Client: The target is a putative helix-turn-helix domain from Tenacibaculum: MENNVVFVSVPLQEWTDIKNMVQDISNFLQQTKDNGKPENLTVKEACEFLRCSRNTFQKYIHDGDLSVIKDQNKKYSKVTVKRSELHRFVAQRSSF

The starting binder is a nanobody, numbered sequentially rather than by an antibody scheme: EVQLVESGGGLVQAGGSLRLSCVASGIIIRNDEMAWYRQPPGNERDWVATIGKDDTEYADSVKGRFTVSRDNAKNTLYLQMNSLEPEDTATYYCWDEDRFIWGQGTLVTVSS

Co-folded model of the target and the binder:
Amino acid sequence: MENNVVFVSVPLQEWTDIKNMVQDISNFLQQTKDNGKPENLTVKEACEFLRCSRNTFQKYIHDGDLSVIKDQNKKYSKVTVKRSELHRFVAQRSSF
Amino acid sequence: EVQLVESGGGLVQAGGSLRLSCVASGIIIRNDEMAWYRQPPGNERDWVATIGKDDTEYADSVKGRFTVSRDNAKNTLYLQMNSLEPEDTATYYCWDEDRFIWGQGTLVTVSS
Repeated sequence: MENNVVFVSVPLQEWTDIKNMVQDISNFLQQTKDNGKPENLTVKEACEFLRCSRNTFQKYIHDGDLSVIKDQNKKYSKVTVKRSELHRFVAQRSSF
Repeated sequence: EVQLVESGGGLVQAGGSLRLSCVASGIIIRNDEMAWYRQPPGNERDWVATIGKDDTEYADSVKGRFTVSRDNAKNTLYLQMNSLEPEDTATYYCWDEDRFIWGQGTLVTVSS
């Protein structure tokens, strides 16, 4: 082969379809990883998810970076952390 | 109403021991993740120990010296502190991690 460089042209729509397909696969893999896992976590489980200390978790809550949910019960009901909120928190802090 | 009330703090010589109590009213702590935090003078609150239904965890600085326990019949959380050091001087707070409830605090002073 005398030419070590190959250029390929791809229609815009076909490139867009490939990008969408990659996104769909990524979403499916994430969904598969979370399949069967509970949506509602305790604070202890949330710290394990984030791999952070209790001190760090308290700071995230205090600063408003991470939200927790009380049940619809009274103000002293148990607090839960949504798995979707943890995924959002991690995604927000990632560089892209 | 709902309260966590700590007691048992005081002045103790280095090498001594104290037992802190945290009495809960208005809630049942039997199945809650309960914790002790401490706030040294002029510093932020630091996690000390946590007791859950089946396990306990400790900060590295207190492992082997402190023991967290719970008496469900008395609805009371305890912290046994042995081999106390001046660096253990702080206000100690009871925390219900599942409900986000703090106690009032009890002061522990360890003299050298």

What does the site look like?

Consultant: It spans helices and loops, with a hydrophobic patch around V43, V68 and V79 and positive charges at K44, R54 and K78. In the binder's CDR3, F100 covers the patch, E97 pairs with target R54, and D98 and R99 lie against target K78. Acidic residues in CDR1 and CDR2 add salt bridges. All these structures and binding outcomes are computed, not measured.

Client: What's the binding outcome of I27L with I101W?

Consultant: A predicted improvement, so this design becomes the current lead. Binder position 27 in CDR1 has no stable contact before or after. In CDR3, W101 rests against target Y76 as isoleucine does, and the binder's framework Y37 gains a hydrogen bond to target Q58. A broad aromatic ring may suit Y76 better, but neither substitution can be credited separately.

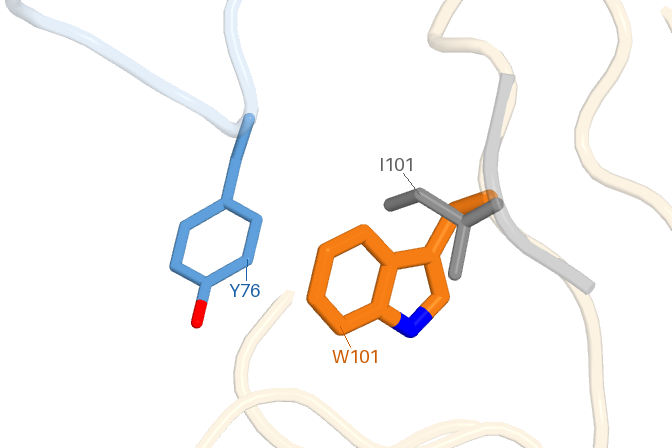
I101W beside target Y76, with the old side chain gray, the new one orange and target residues blue. Here and below, any dashes link polar atoms that lie close in one sampled model; the text follows the consensus of the predictions, so the two can differ.

Client: After E97V and W101R, how well does this binder bind?

Consultant: Far less well, by prediction, with no reliable placement on the target. In the current lead, E97 touches target V43 and forms a salt bridge with R54. Valine cannot make that bridge, and arginine replaces the ring beside target Y76 with a positive charge. Either could be responsible.

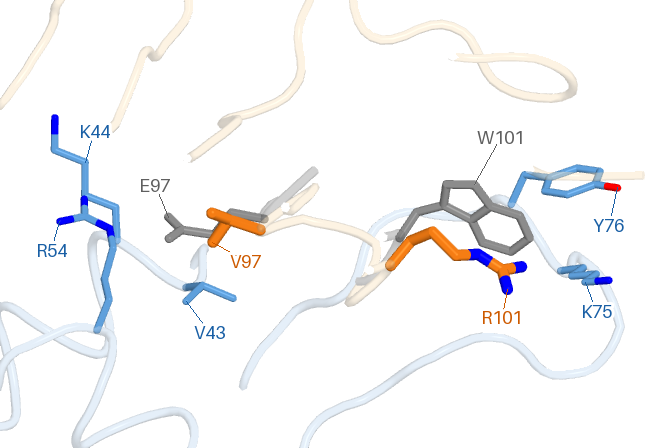
E97V and W101R with target V43, K44, R54, K75 and Y76.

Client: True or false: relative to the current lead, D32Y would favor binding.

Consultant: False; predicted binding is about the same, so D32 stays. This CDR1 residue loses its salt bridge to target K78, and tyrosine finds no lasting partner. Binder D98 and R99 also lose some contacts, while L27 reaches target Y76. The bridge from position 32 seems dispensable here.

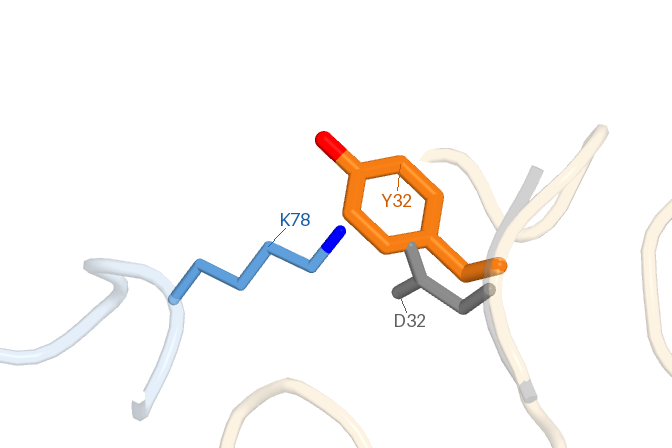
D32Y with target K78.

Client: Does R99S compromise binding?

Consultant: Yes, severely in the prediction. Binder R99 hydrogen-bonds to the backbone of target Y76, makes a backbone hydrogen bond with K70, and lies along K78 despite their like charges. Serine is probably too short to span that loop, and the design has no dependable bound arrangement.

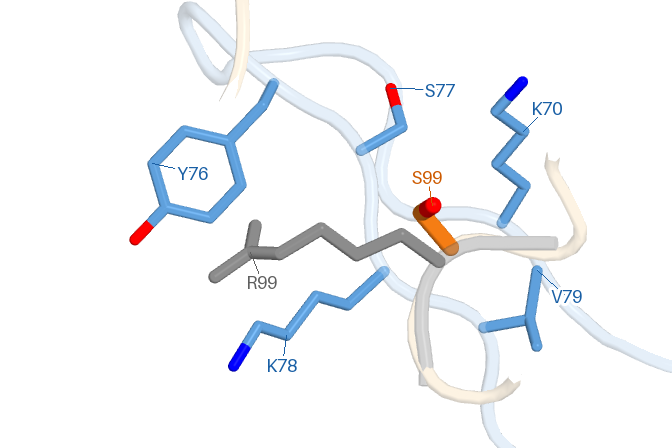
R99S with target K70, Y76, S77, K78 and V79.

Client: If R99K were adopted, would it be worth keeping?

Consultant: No, predicted binding declines sharply. Lysine touches target Y76 but loses the hydrogen bonds. Binder D32, Y37 and W101 lose contacts too, although W95 meets target Q58. Positive charge alone seems insufficient; arginine's flat tip, rich in hydrogen-bond donors, may be what fits this loop.

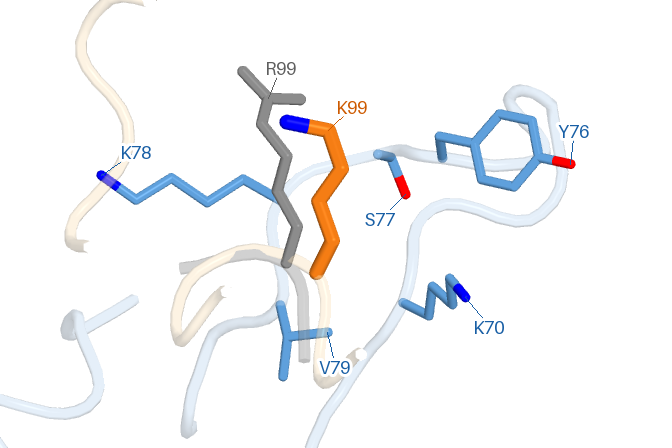
R99K with target K70, Y76, S77, K78 and V79.

Client: What's the binding outcome of E33W?

Consultant: A predicted reduction. Both side chains at this CDR1 position lean on target K44. Binder T50 even gains contact with target R54, and binder E57 a salt bridge to K44, so the contacts don't explain the decline.

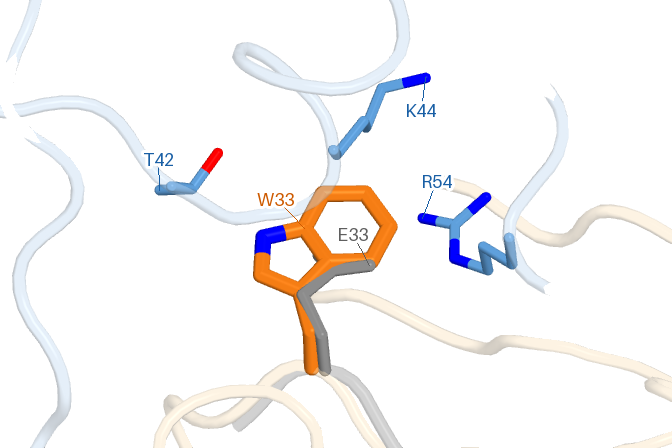
E33W with target T42, K44 and R54.

Client: After F100R, how well does it bind?

Consultant: Much less well, the prediction suggests. Binder F100 nestles among target V43, V68 and V79, whereas the arginine design finds no convincing position. Burying a charge among valines is probably too costly.

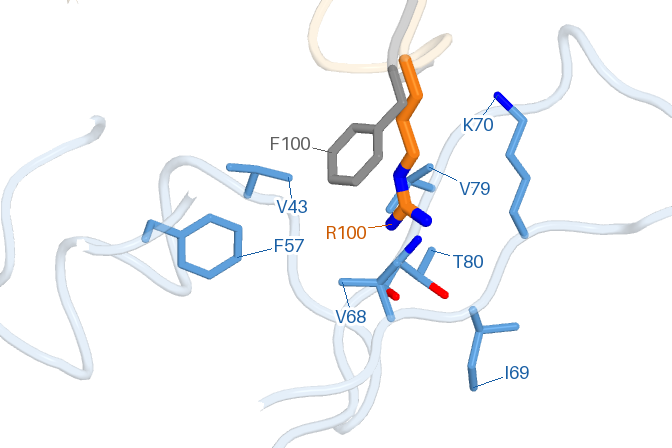
F100R laid onto the earlier design's pose, with target residues including V43, F57, V68 and V79.

Client: True or false: D98T would favor binding.

Consultant: True, as modelled, and this design becomes the current lead. Threonine keeps the contact with target K78 and the backbone-to-backbone hydrogen bond with V79. Salt bridges to K78 from binder positions 98 and 32 disappear, while binder T50 and E57 settle against target R54 and K44, respectively. Backbone pairing and fit may matter more here than charge.

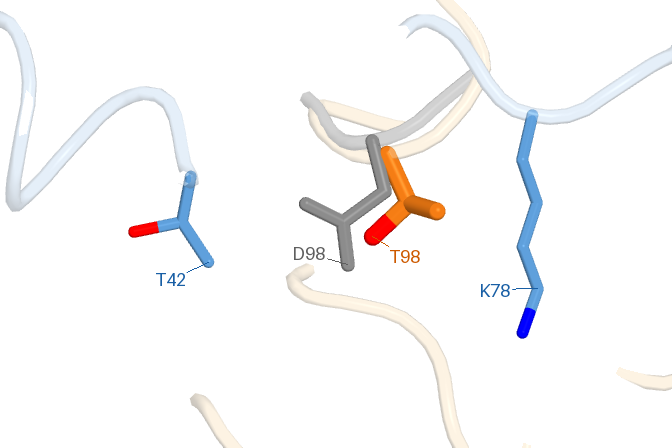
D98T with target T42 and K78.

Client: Does F100I compromise binding relative to the current lead?

Consultant: Yes, the predicted loss is large. F100 now reaches target I61 as well as V43, V68 and V79; with isoleucine, no trustworthy complex emerges. Though hydrophobic, this smaller, branched side chain probably cannot fill the space the ring occupies.

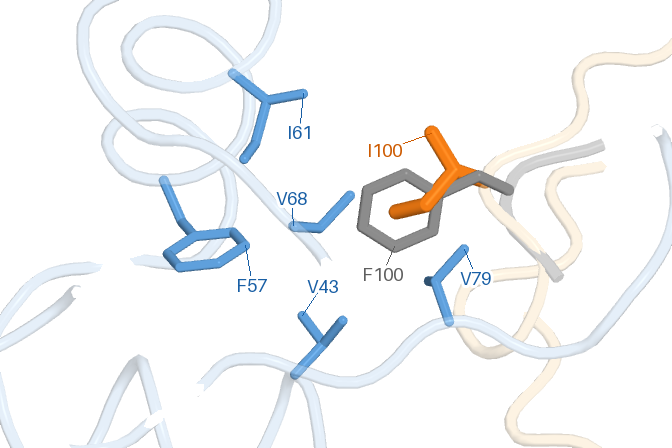
F100I with target V43, F57, I61, V68 and V79.

Client: Would R30E be worth keeping?

Consultant: Not especially; predicted binding hardly changes, so R30 stays. Neither side chain at this CDR1 position holds a target contact. Binder R99's charge no longer sits close to target K78, but without evident benefit.

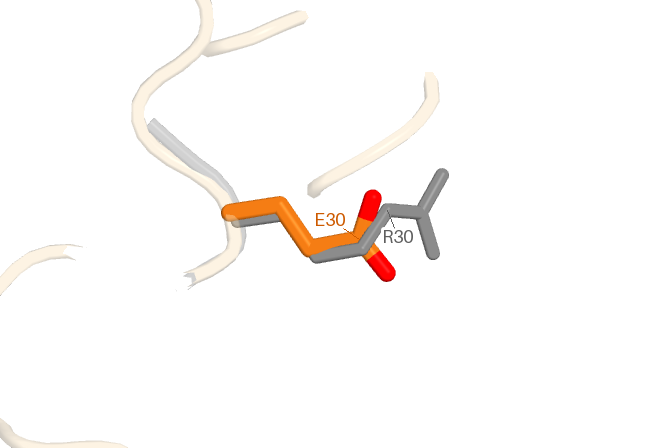
R30E, with no target residue near enough to draw.

Client: What's the outcome of L27I with F100L?

Consultant: A large predicted reduction, with no settled binding position. In the current lead, L27 now touches target Y76 and F100 covers the hydrophobic patch. Losing the ring is a plausible cause, given the other substitutions there, but the reversion at 27 may contribute.

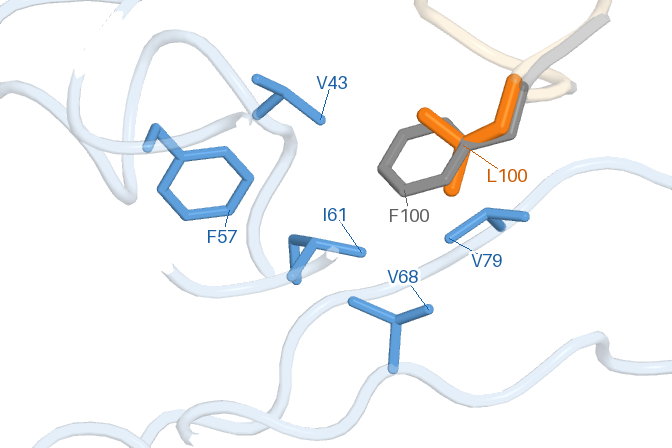
F100L with target V43, F57, I61, V68 and V79.

Client: After E33D, how well does this binder bind?

Consultant: Probably better, according to the prediction, making this the current lead. E33 has no persistent contact by this stage, and the shorter aspartate only grazes target T42. The charge is unchanged, and so faint a contact doesn't explain the gain.

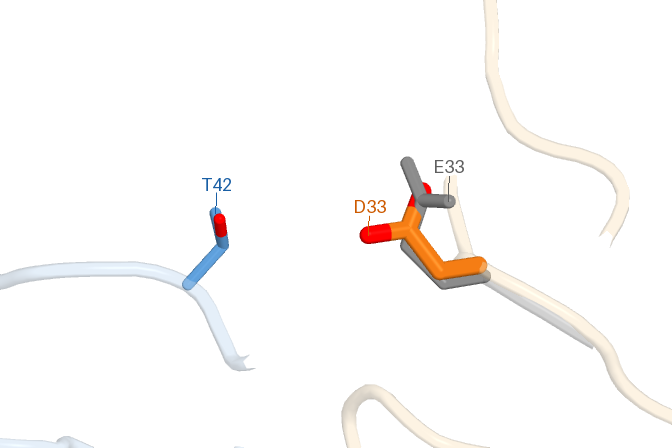
E33D with target T42.

Client: True or false: E97D would favor binding.

Consultant: False; it is predicted to disfavor binding strongly. Binder E97 lies against target V43 and R54 and pairs with the latter's charge. Aspartate is also acidic, yet the design cannot be placed reliably. Being one carbon shorter, it may lack the reach to do both jobs.

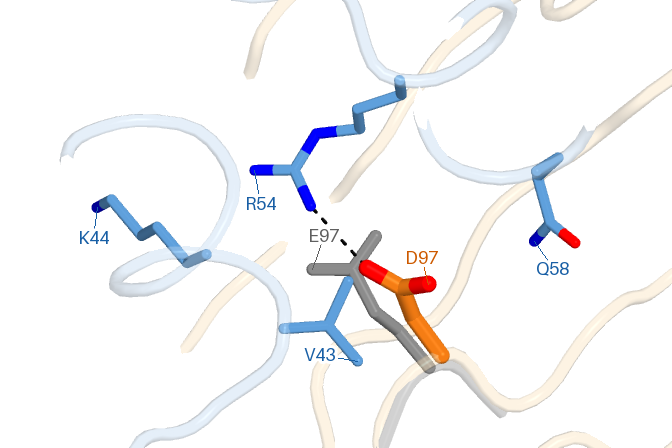
E97D with target V43, K44, R54 and Q58.

Client: Does T98D with F100L compromise binding?

Consultant: Yes, computed binding falls steeply. Binder D98 and D32 regain their salt bridges to target K78, but L100 touches only target V79, leaving V43, I61 and V68. Undoing the threonine gain and thinning the hydrophobic contact probably both count, and the restored bridges don't compensate.

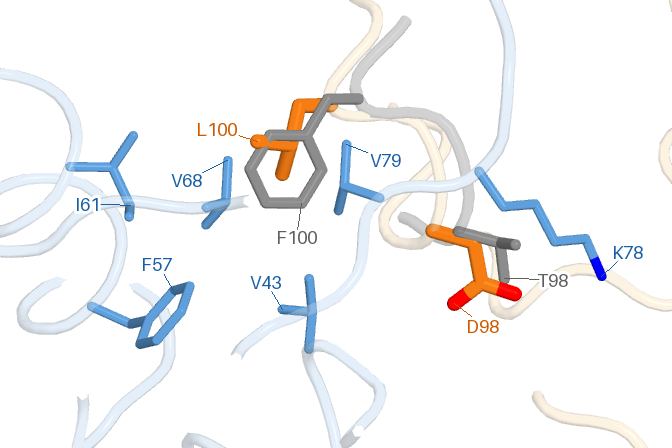
T98D and F100L with target V43, F57, I61, V68, K78 and V79.

Client: If E57Y were adopted, would it be worth keeping?

Consultant: No, expected binding drops a long way. In CDR2, E57 rests on target K44 and forms a salt bridge with R54. Tyrosine keeps the K44 contact and adds a hydrogen bond there, but the bridge goes, as does binder T50's contact with R54. That suggests R54 needs this acidic partner.

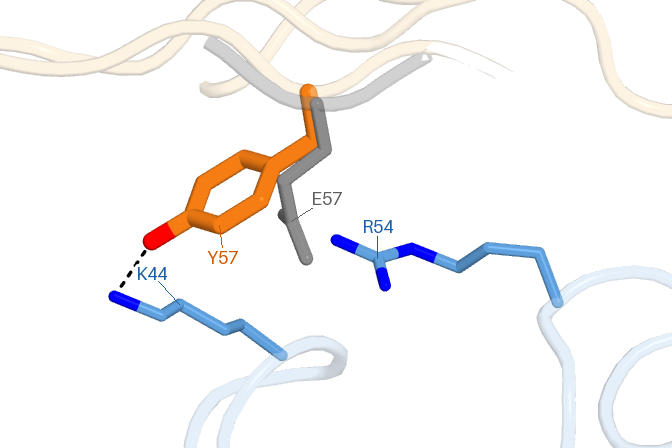
E57Y with target K44 and R54.

Client: What's the binding outcome of E97D with R99K?

Consultant: A large predicted reduction, without a credible bound arrangement. Both charges survive, but the side chains that engage target R54 and the Y76 loop change shape. Each substitution is also strongly unfavorable alone.

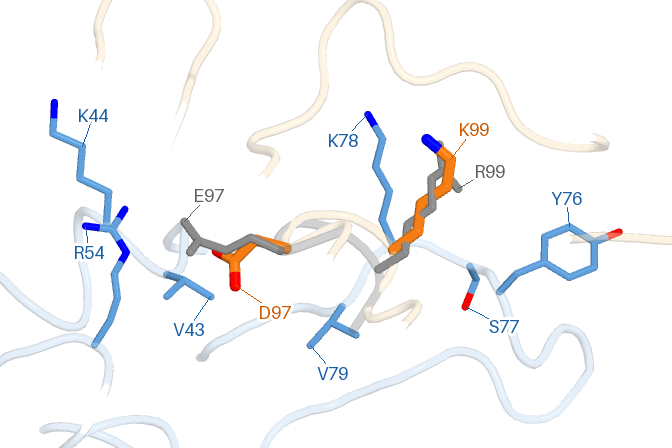
E97D and R99K laid onto the earlier design's pose, with target residues including V43, R54, Y76 and K78.

Client: After F100K, how well does it bind?

Consultant: Far less well, as modelled, and its placement is uncertain. Like arginine, lysine offers target V43, I61, V68 and V79 a flexible, charged chain instead of a ring, presumably a poor match in both shape and polarity.

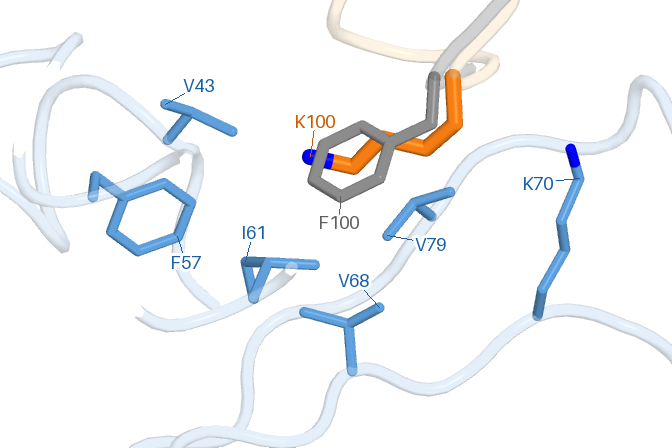
F100K laid onto the earlier design's pose, with target residues including V43, I61, V68 and V79.

Client: True or false: D32N with D33E would favor binding.

Consultant: False; predicted binding is much worse. Binder D32 and D33 only brush target K78 and T42, respectively, and their replacements hold no contact. The pair removes a negative charge and reverses an earlier gain, but such light contacts don't account for the size of the loss.

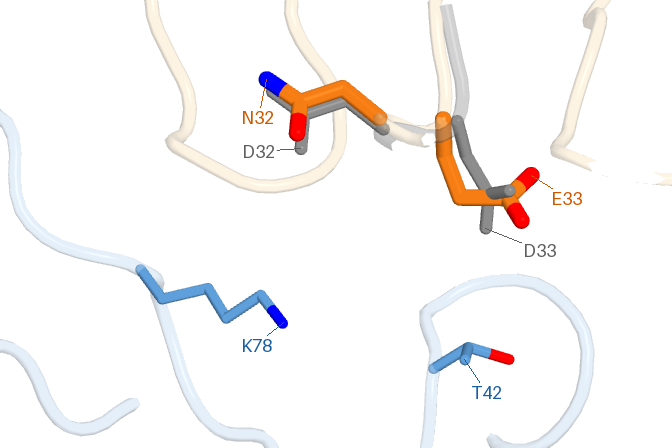
D32N and D33E with target T42 and K78.

Client: Which design is best overall?

Consultant: The one carrying I27L, E33D, D98T and I101W. It is predicted to bind far better than the start, with moderate confidence in its interface. Its sequence is: EVQLVESGGGLVQAGGSLRLSCVASGLIIRNDDMAWYRQPPGNERDWVATIGKDDTEYADSVKGRFTVSRDNAKNTLYLQMNSLEPEDTATYYCWDETRFWWGQGTLVTVSS

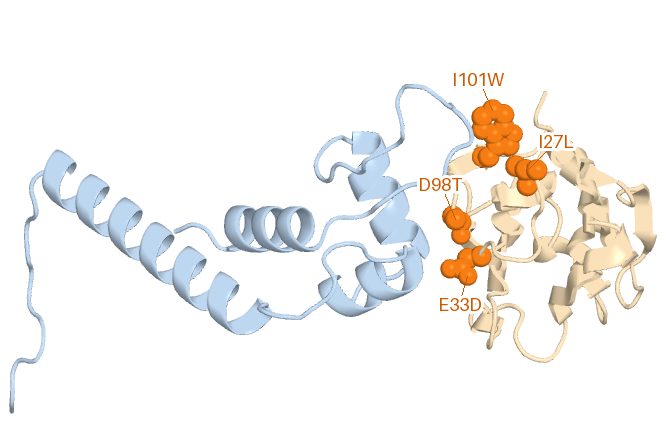
The whole final complex, with the target pale blue, the binder pale orange and side chains that differ from the start as orange spheres.

Client: What does this target want from a binder?

Consultant: The predictions favor an interface carried by CDR3: a phenylalanine ring at 100 for target V43, I61, V68 and V79, glutamate at 97 to reach target R54, and arginine at 99 to hydrogen-bond with the target's Y76 loop. In CDR2, glutamate at 57 gives R54 another acidic partner.

Around that core, they prefer threonine to aspartate at binder position 98, with its backbone paired to target V79, along with aspartate at 33 and the combination of L27 and W101. Positions 30 and 32 each tolerate the single substitution seen there.

They disfavor charged or smaller aliphatic side chains at 100, serine at 99, tryptophan at 33 and tyrosine at 57. Even the charge-preserving E97D and R99K are best avoided, since this site appears to select for length and shape as well as charge.